# A nanobody against a DUF7674 family protein

The starting design was a 117-residue nanobody that lay against a DUF7674 family protein from Micromonosporaceae, touching it with CDR2, CDR3 and part of the framework.

Target sequence: MTTETEFVQAFVDRFPVLRPDYDDHVEDMGELLPHVIFGVGEGFTDRIVDAYLGDDDPLDWRSVLMFFEEHFDRGDRGIDEVLVTSFLDRLPWSNQPGYDLVDQLPEQLRTRFDLLRPTAGATRDS

Starting design: QVQLQESGGGLVQAGGSLRLSCAASGSIAGANLLGWYRQAPGKQRELVAVILDGKPYYADSVKGRFTISRDNAKNTVYLQMDSLRPEDTAVYYCNAIFWGLSTLDYWGQGTQVTVSS

Computed backbone of the complex, before any changes:
């Protein structure tokens, strides 16, 4: 079991509202694929953005961001690659709903996001 | 830089077959993830099939009917679609992802597949 696999399992354990999506993914794919479960459409990244946009979503997106910050940039390349490739780089663009979530990113995540999208913040007040 | 171009879509009757191709302008041999996604009108883009580390994976809705493959010499990814159903109607997108110093995520323009009853 890889450390990025263990990270995703810990994430779902901490936020059990995600368990049905996790179980569906493992049933569909036959195993946990960390980059895919976060991926485009119906993935964890979209789920987190939807939680940010919702009023009464049981997923606490603030706690999710802090959980990611606690694990990010701790010397684990596998975890960092999942969070960069499949979360940060898949967040909405400035012309899409939910882009304001970027203003809520904790320090290390925000620093890396800014390297991925150096022009994305030109029109935003923070 | 890699550009992806899908082809092979079209109109087909239920029960029929189509073969989608995704031609890449550069090498896909090093891609970490190669895949096909689809998006029906008013729905989110969903995974259809991916190759990750040489192993194919399929969404449950297409298992046993669709087969993903690649030809590295031709820089082409294929999706063989058999026993097509009206619910397979969508725009199909090819995707290639390379992990490294920064994310390199490439998408094609899409090809329409329409399955009539």
């Amino acid at each position: 079991m890889t450390t990025e696999t263990e990270f995703v399992q810990a994430f779902v354990d901490r936020f059990p509202v995600l368990r049905p999506d996790y179980d569906d993914h493992v049933e569909d794919m036959g195993e946990l694929l960390p980059h895919v479960i976060f991926g485009v459409g119906e993935g964890f990244t979209d789920r987190i953005v939807d939680a940010y946009l919702g009023d009464d979503d049981p997923l606490d997106w603030r706690s999710v961001l802090m959980f990611f910050e606690e694990h990010f940039d701790r010397g684990d390349r596998g975890i960092d690659e999942v969070l960069v490739t499949s979360f940060l780089d898949r967040l909405p663009w400035s012309n899409q709903p939910g882009y304001d979530l970027v203003d809520q990113l904790p320090e290390q995540l925000r620093t890396r996001f800014d390297l991925l999208r150096p022009t994305a913040g030109a029109t935003r007040d923070s | 830089q890699v550009q992806l171009q899908e082809s092979g879509g079209g109109l087909v009757q239920a029960g029929g077959s189509l073969r989608l191709s995704c031609a890449a302008s550069g090498s896909i041999a090093g891609a970490n993830l190669l895949g096909w996604y689809r998006q029906a009108p008013g729905k989110q883009r969903e995974l259809v099939a991916v190759i990750l580390d040489g192993k194919p994976y399929y969404a449950d809705s297409v298992k046993g009917r669709f087969t993903i493959s690649r030809d590295n010499a031709k820089n082409t990814v294929y999706l063989q679609m058999d026993s097509l159903r009206p619910e397979d109607t969508a725009v199909y997108y090819c995707n290639a992802i390379f992990w490294g110093l920064s994310t390199l995520d490439y998408w094609g323009q899409g090809t329409q597949v329409t399955v009539s009853s």

Residues are numbered sequentially along each chain, not by an antibody scheme. In CDR2, L52, K55 and Y57 met a target loop carrying E31 and L33. In CDR3, W99 and T103 rested on the target's helices, and D105 formed a salt bridge with target R90. Framework residues L47 and W107 covered target M29 and V40, respectively.

All structures here were generated by a model, and all effects on binding were computed from them, not measured. Each round made one or two swaps in the working design, meaning the best design so far.

## CDR2 and the target loop, with swaps in CDR1 and CDR3

Round 1 made K55->T, replacing a lysine that formed a salt bridge with target E31. The binder bearing this swap was predicted to engage the target less tightly than the working design did. It could not be placed reliably, but threonine is short and uncharged, so loss of the salt bridge was the likely cause.

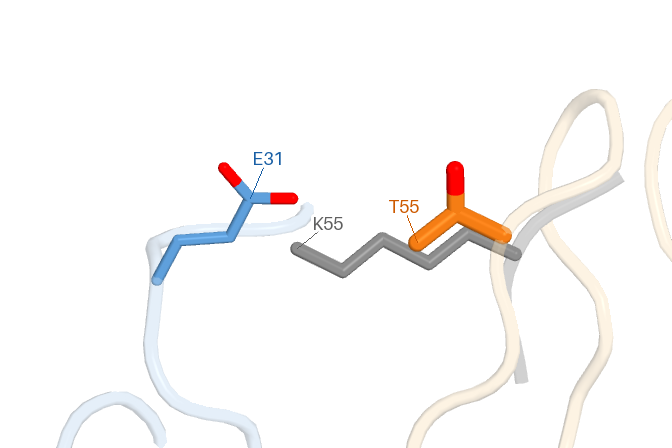
K55->T beside target E31, with the old side chain in gray, the new one in orange and the target in blue. These views use one predicted model apiece and draw its polar contacts as dashes; the description keeps to bonds found in a majority of the models.

Round 2 tried Y57->M. The tyrosine had hydrogen-bonded to target E31 and lain against both it and target L33. The prediction was a far looser binder, with no dependable pose. A flexible methionine probably could replace neither the flat ring nor its hydroxyl.

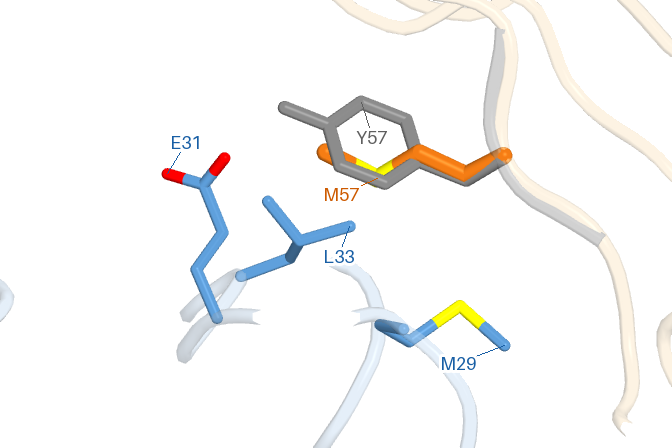
Y57->M laid onto the earlier design's pose, near target M29, E31 and L33.

Round 3 combined Y57->G, at the same tyrosine, with T103->S, where threonine touched target T85 and D89. In this variant, modelled recognition of the target was far poorer, and its contacts were uncertain. Glycine removed the whole side chain at 57, a plausible cause, although this round alone could not separate the swaps.

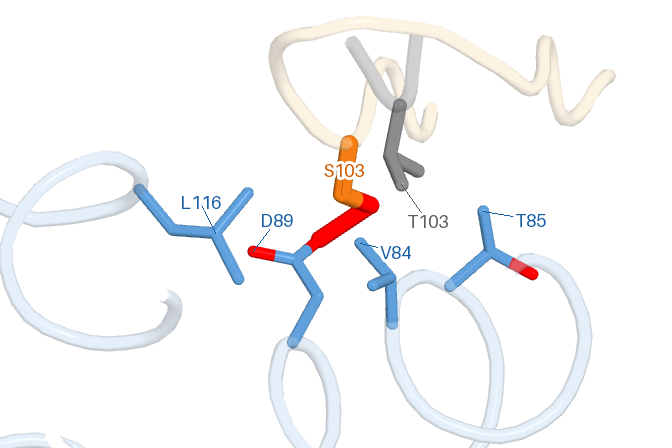
T103->S among target V84, T85, D89 and L116.

Round 4 paired I97->V with T103->I. Binder I97 had only grazed target T85 and R90, while T103 sat on target T85 and D89. With both swaps, affinity was expected to fall. No trustworthy pose emerged, but a larger, wholly nonpolar residue at 103 may have been a poor neighbor for the target's aspartate.

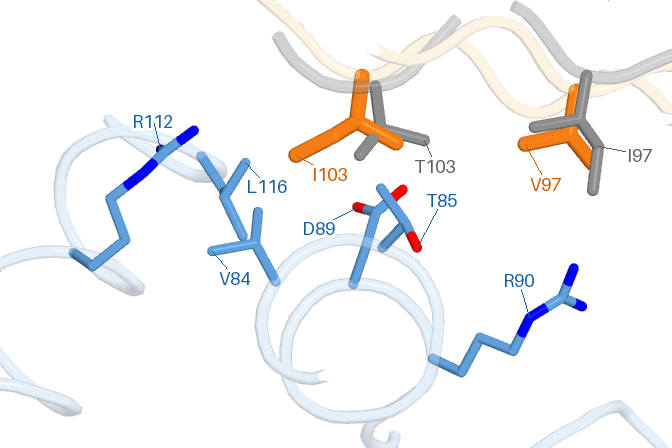
T103->I and I97->V, with target residues including T85, D89 and R90.

Round 5 made Y57->F and Y58->D. The first tyrosine supplied a hydrogen bond to target E31, and the second brushed target D28 and M29. This binder was predicted to hold the target less tightly than the working design, and its placement was unresolved. Either the missing hydroxyl or a new negative charge beside an acidic stretch could have been responsible.

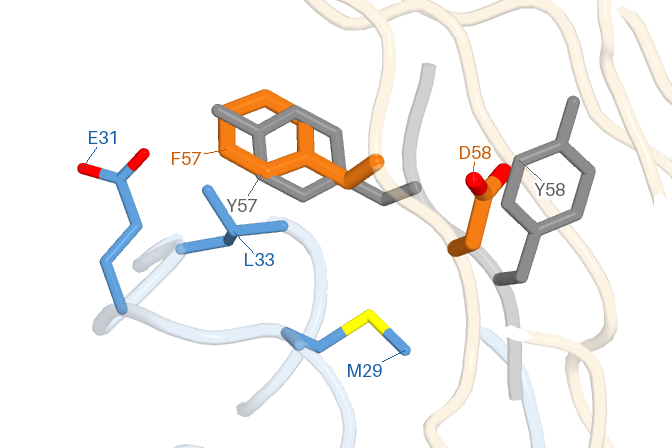
Y57->F and Y58->D near target M29, E31 and L33.

Round 6 changed the binder's own L33, a CDR1 residue in light contact with target V36. The swap, L33->V, gave what was computed to be a looser binder. There was no reliable pose, and so faint an original contact did little to explain the loss.

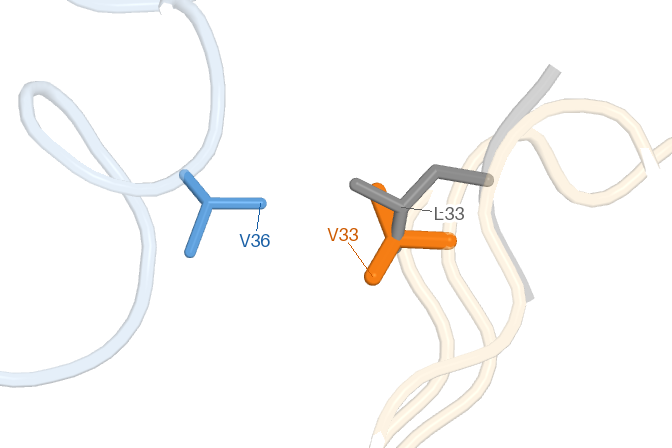
Binder L33->V beside target V36.

Round 7 joined Y57->F, at the contact with target E31 and L33, to W99->Q, where tryptophan lay against target H35 and T85. Predicted recognition was far poorer. The new contacts could not be established, but removing a hydroxyl from CDR2 and an aromatic face from CDR3 may have weakened two patches at once.

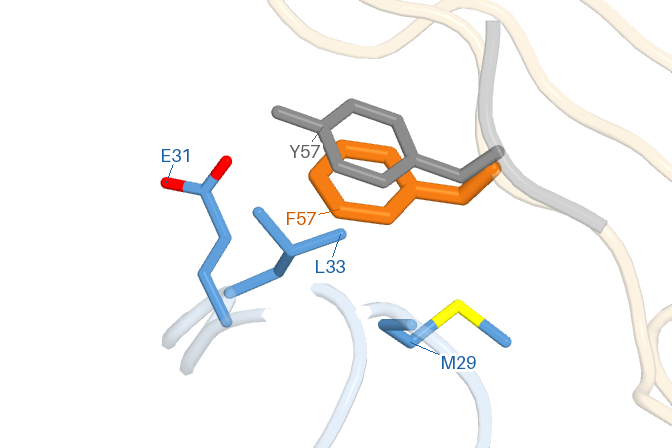
Y57->F laid onto the earlier design's pose, with target M29, E31 and L33.

## CDR3 and the target helices

Round 8 tried Y58->F, at the fringe of target D28 and M29, with T103->Y, over target T85 and D89. A binder carrying both was expected to lose affinity, so the starting sequence remained the working design. No convincing pose was found. Tyrosine may have been too bulky at 103, though its effect was not isolated.

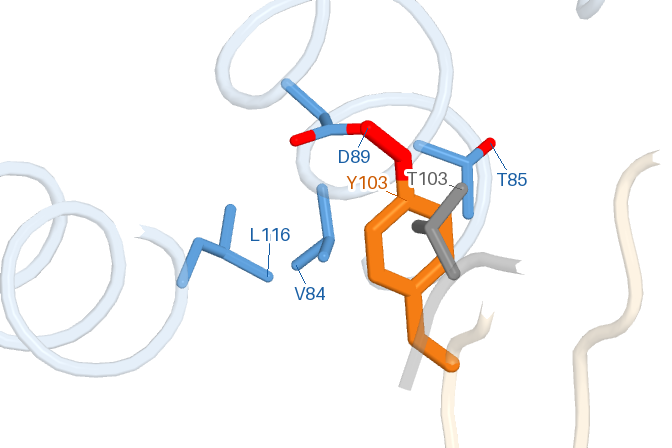
T103->Y among target V84, T85, D89 and L116.

Round 9 made T103->S alone, removing a methyl group from the residue on target T85 and D89. This binder was predicted to engage the target more tightly and became the working design. Serine kept both contacts and added a hydrogen bond to target D89. Elsewhere, binder G100 gained a backbone hydrogen bond to target T85, and binder Q44 reached target G41. The unbranched side chain probably let its hydroxyl turn toward the carboxylate. In hindsight, this pointed to Y57->G as the source of the loss in round 3.

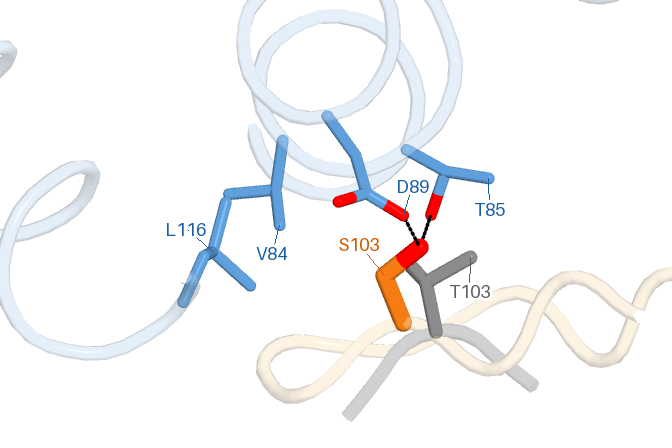
T103->S facing target V84, T85, D89 and L116.

Round 10 combined I97->V, at the slight contact with target T85 and R90, and W99->F, against target H35 and T85. The computed result was a far tighter binder, and both swaps were carried forward. V97 and F99 touched the same target residues as their predecessors, so the contacts did not explain the gain. Smaller side chains may have let the loop settle more comfortably, but neither swap could be credited alone.

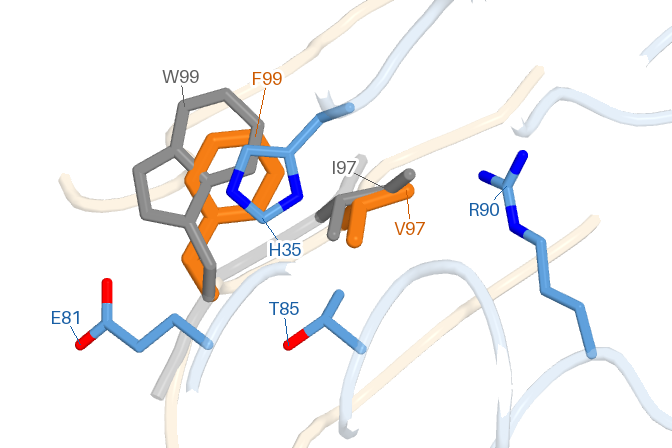
W99->F and I97->V with target H35, E81, T85 and R90.

Round 11 made L101->Y and S102->I. The leucine had rested on target D80, E81 and V84 and made a backbone hydrogen bond to target R112, while the serine scarcely reached target L116. Modelled recognition was better, and both swaps entered the working design.

Y101 kept the backbone bond but now lay against target R112, and I102 covered target L115 and L116. Binder L47 gained contact with target M29, as did binder F99 with target E81. In exchange, binder G100 lost its backbone bond, and binder Y57 and S103 lost their packing against target M29 and D89, respectively. Aromatic rings pair well with arginine, and isoleucine suits a leucine patch, so either swap could have helped.

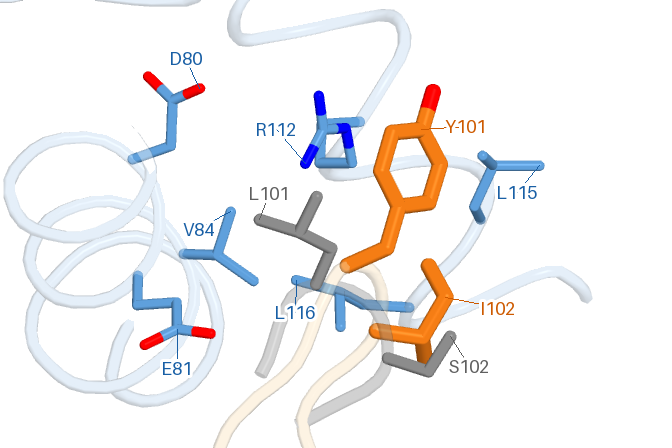
L101->Y and S102->I with target D80, E81, V84, R112, L115 and L116.

Round 12 tried I102->V, on that leucine patch, with S103->F, where serine touched target T85 and hydrogen-bonded to target D89. With these swaps, affinity was expected to fall steeply. The variant had no reliable pose. Phenylalanine could not make the serine's bond and may have crowded the helix, while valine offered the leucines less surface.

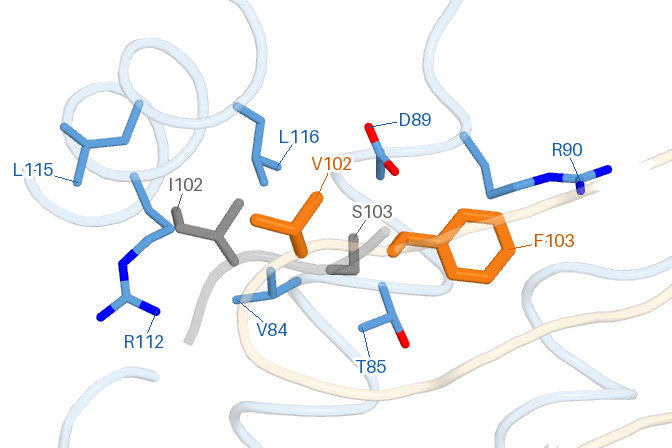
S103->F and I102->V, with target residues including T85, D89, L115 and L116.

Round 13 paired N95->D with F99->H. The asparagine had skimmed target R90, and the phenylalanine had pressed against target H35, E81 and T85. This binder was predicted to engage far less tightly than the working design, and its contacts were unresolved. A polar ring may have packed poorly at 99, or the new charge at 95 may have disturbed the base of the loop.

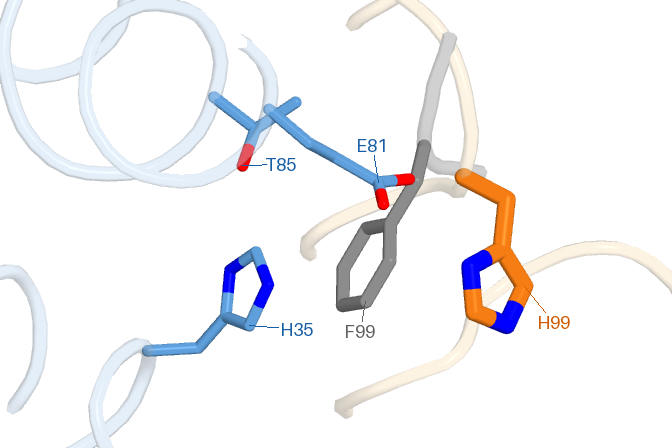
F99->H beside target H35, E81 and T85.

Round 14 made S103->G, at the serine that met target T85 and D89. The model indicated a looser binder. Glycine only grazed target T85 and made no bond to D89. Binder Q44 also lost contact with target E42, and binder D60 came near the similarly charged target E27. Taken with round 9, this suggested that position 103 benefited from a hydroxyl as well as small size.

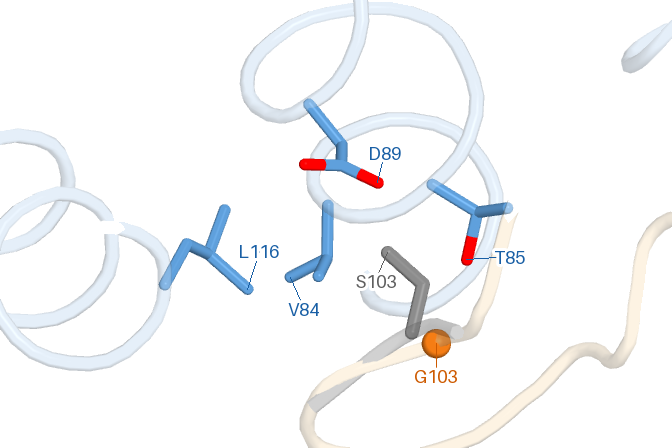
S103->G among target V84, T85, D89 and L116.

Round 15 combined A29->S, at a CDR1 position without steady target contact, and F99->W, over target H35, E81 and T85. Predicted recognition was poorer. Binder S29 made no steady contact either, while tryptophan kept the packing and added a hydrogen bond to target H35. The contacts therefore did not account for the loss. A better fit for phenylalanine would agree with round 10, although both comparisons included a second swap.

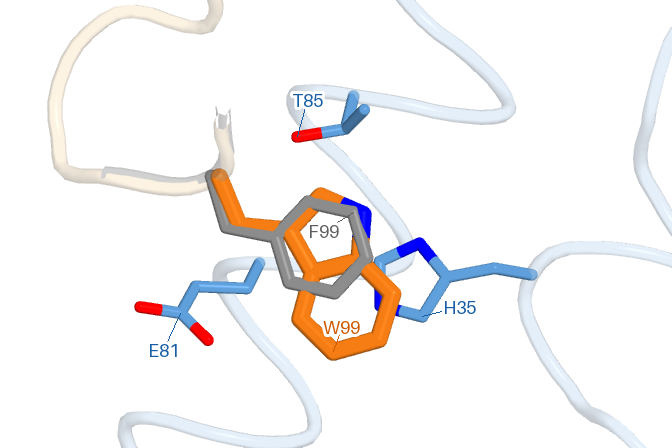
F99->W beside target H35, E81 and T85.

Round 16 made Y58->F, at the light contact with target D28 and M29, and Y101->F, against target R112. Affinity was expected to hold about steady, and the working design was kept. F58 still brushed the same residues, while F101 retained the backbone bond and packing with target R112 and also reached target L115. Neither tyrosine hydroxyl seemed important, which made T103->Y the likelier cause of the loss in round 8.

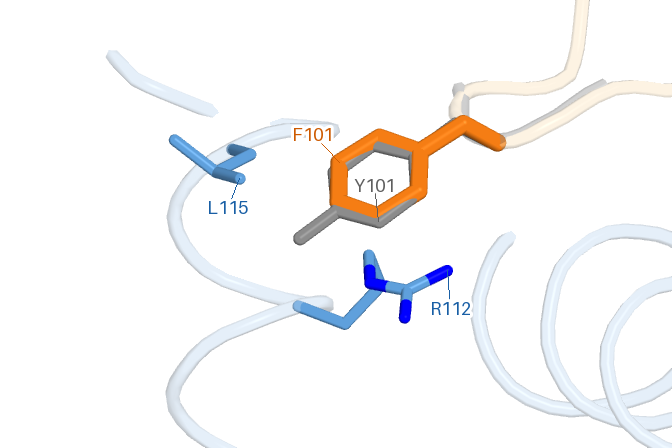
Y101->F beside target R112 and L115.

## The whole interface

The best design was the one from round 11, carrying I97->V, W99->F, L101->Y, S102->I and T103->S. It was predicted to bind far better than the start, and its interface was modelled with confidence.

Final design: QVQLQESGGGLVQAGGSLRLSCAASGSIAGANLLGWYRQAPGKQRELVAVILDGKPYYADSVKGRFTISRDNAKNTVYLQMDSLRPEDTAVYYCNAVFFGYISLDYWGQGTQVTVSS

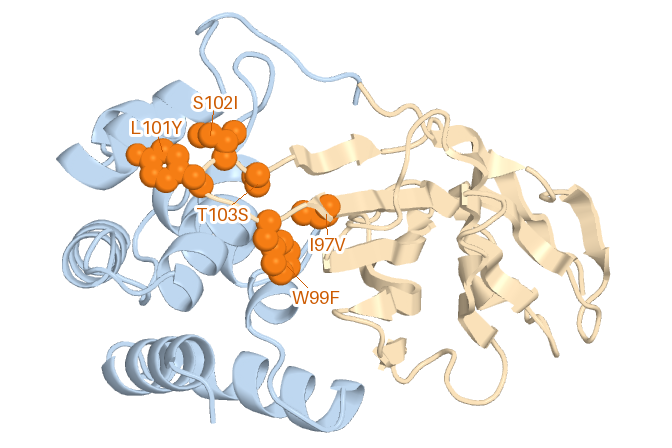
The final complex, with the target in pale blue, the binder in pale orange and side chains that differ from the start as orange spheres.

At the target loop, the predictions favored a binder with lysine at 55 and tyrosine at 57, offering target E31 a positive charge and a hydrogen-bonding ring. They also preferred leucine to valine at binder position 33. Binder L47, L52 and W107 supplied nonpolar packing and D105 paired with target R90, though none of these was varied.

Along the helices, they favored phenylalanine at binder position 99 together with valine at 97, an aromatic ring at 101 against target R112, isoleucine at 102 on target L115 and L116, and serine at 103 to bond with target D89. They disfavored glycine at 103 and methionine at 57. On the less direct evidence of paired swaps, they also argued against bulky residues at 103, glutamine or histidine at 99, and new acidic residues at 58 or 95.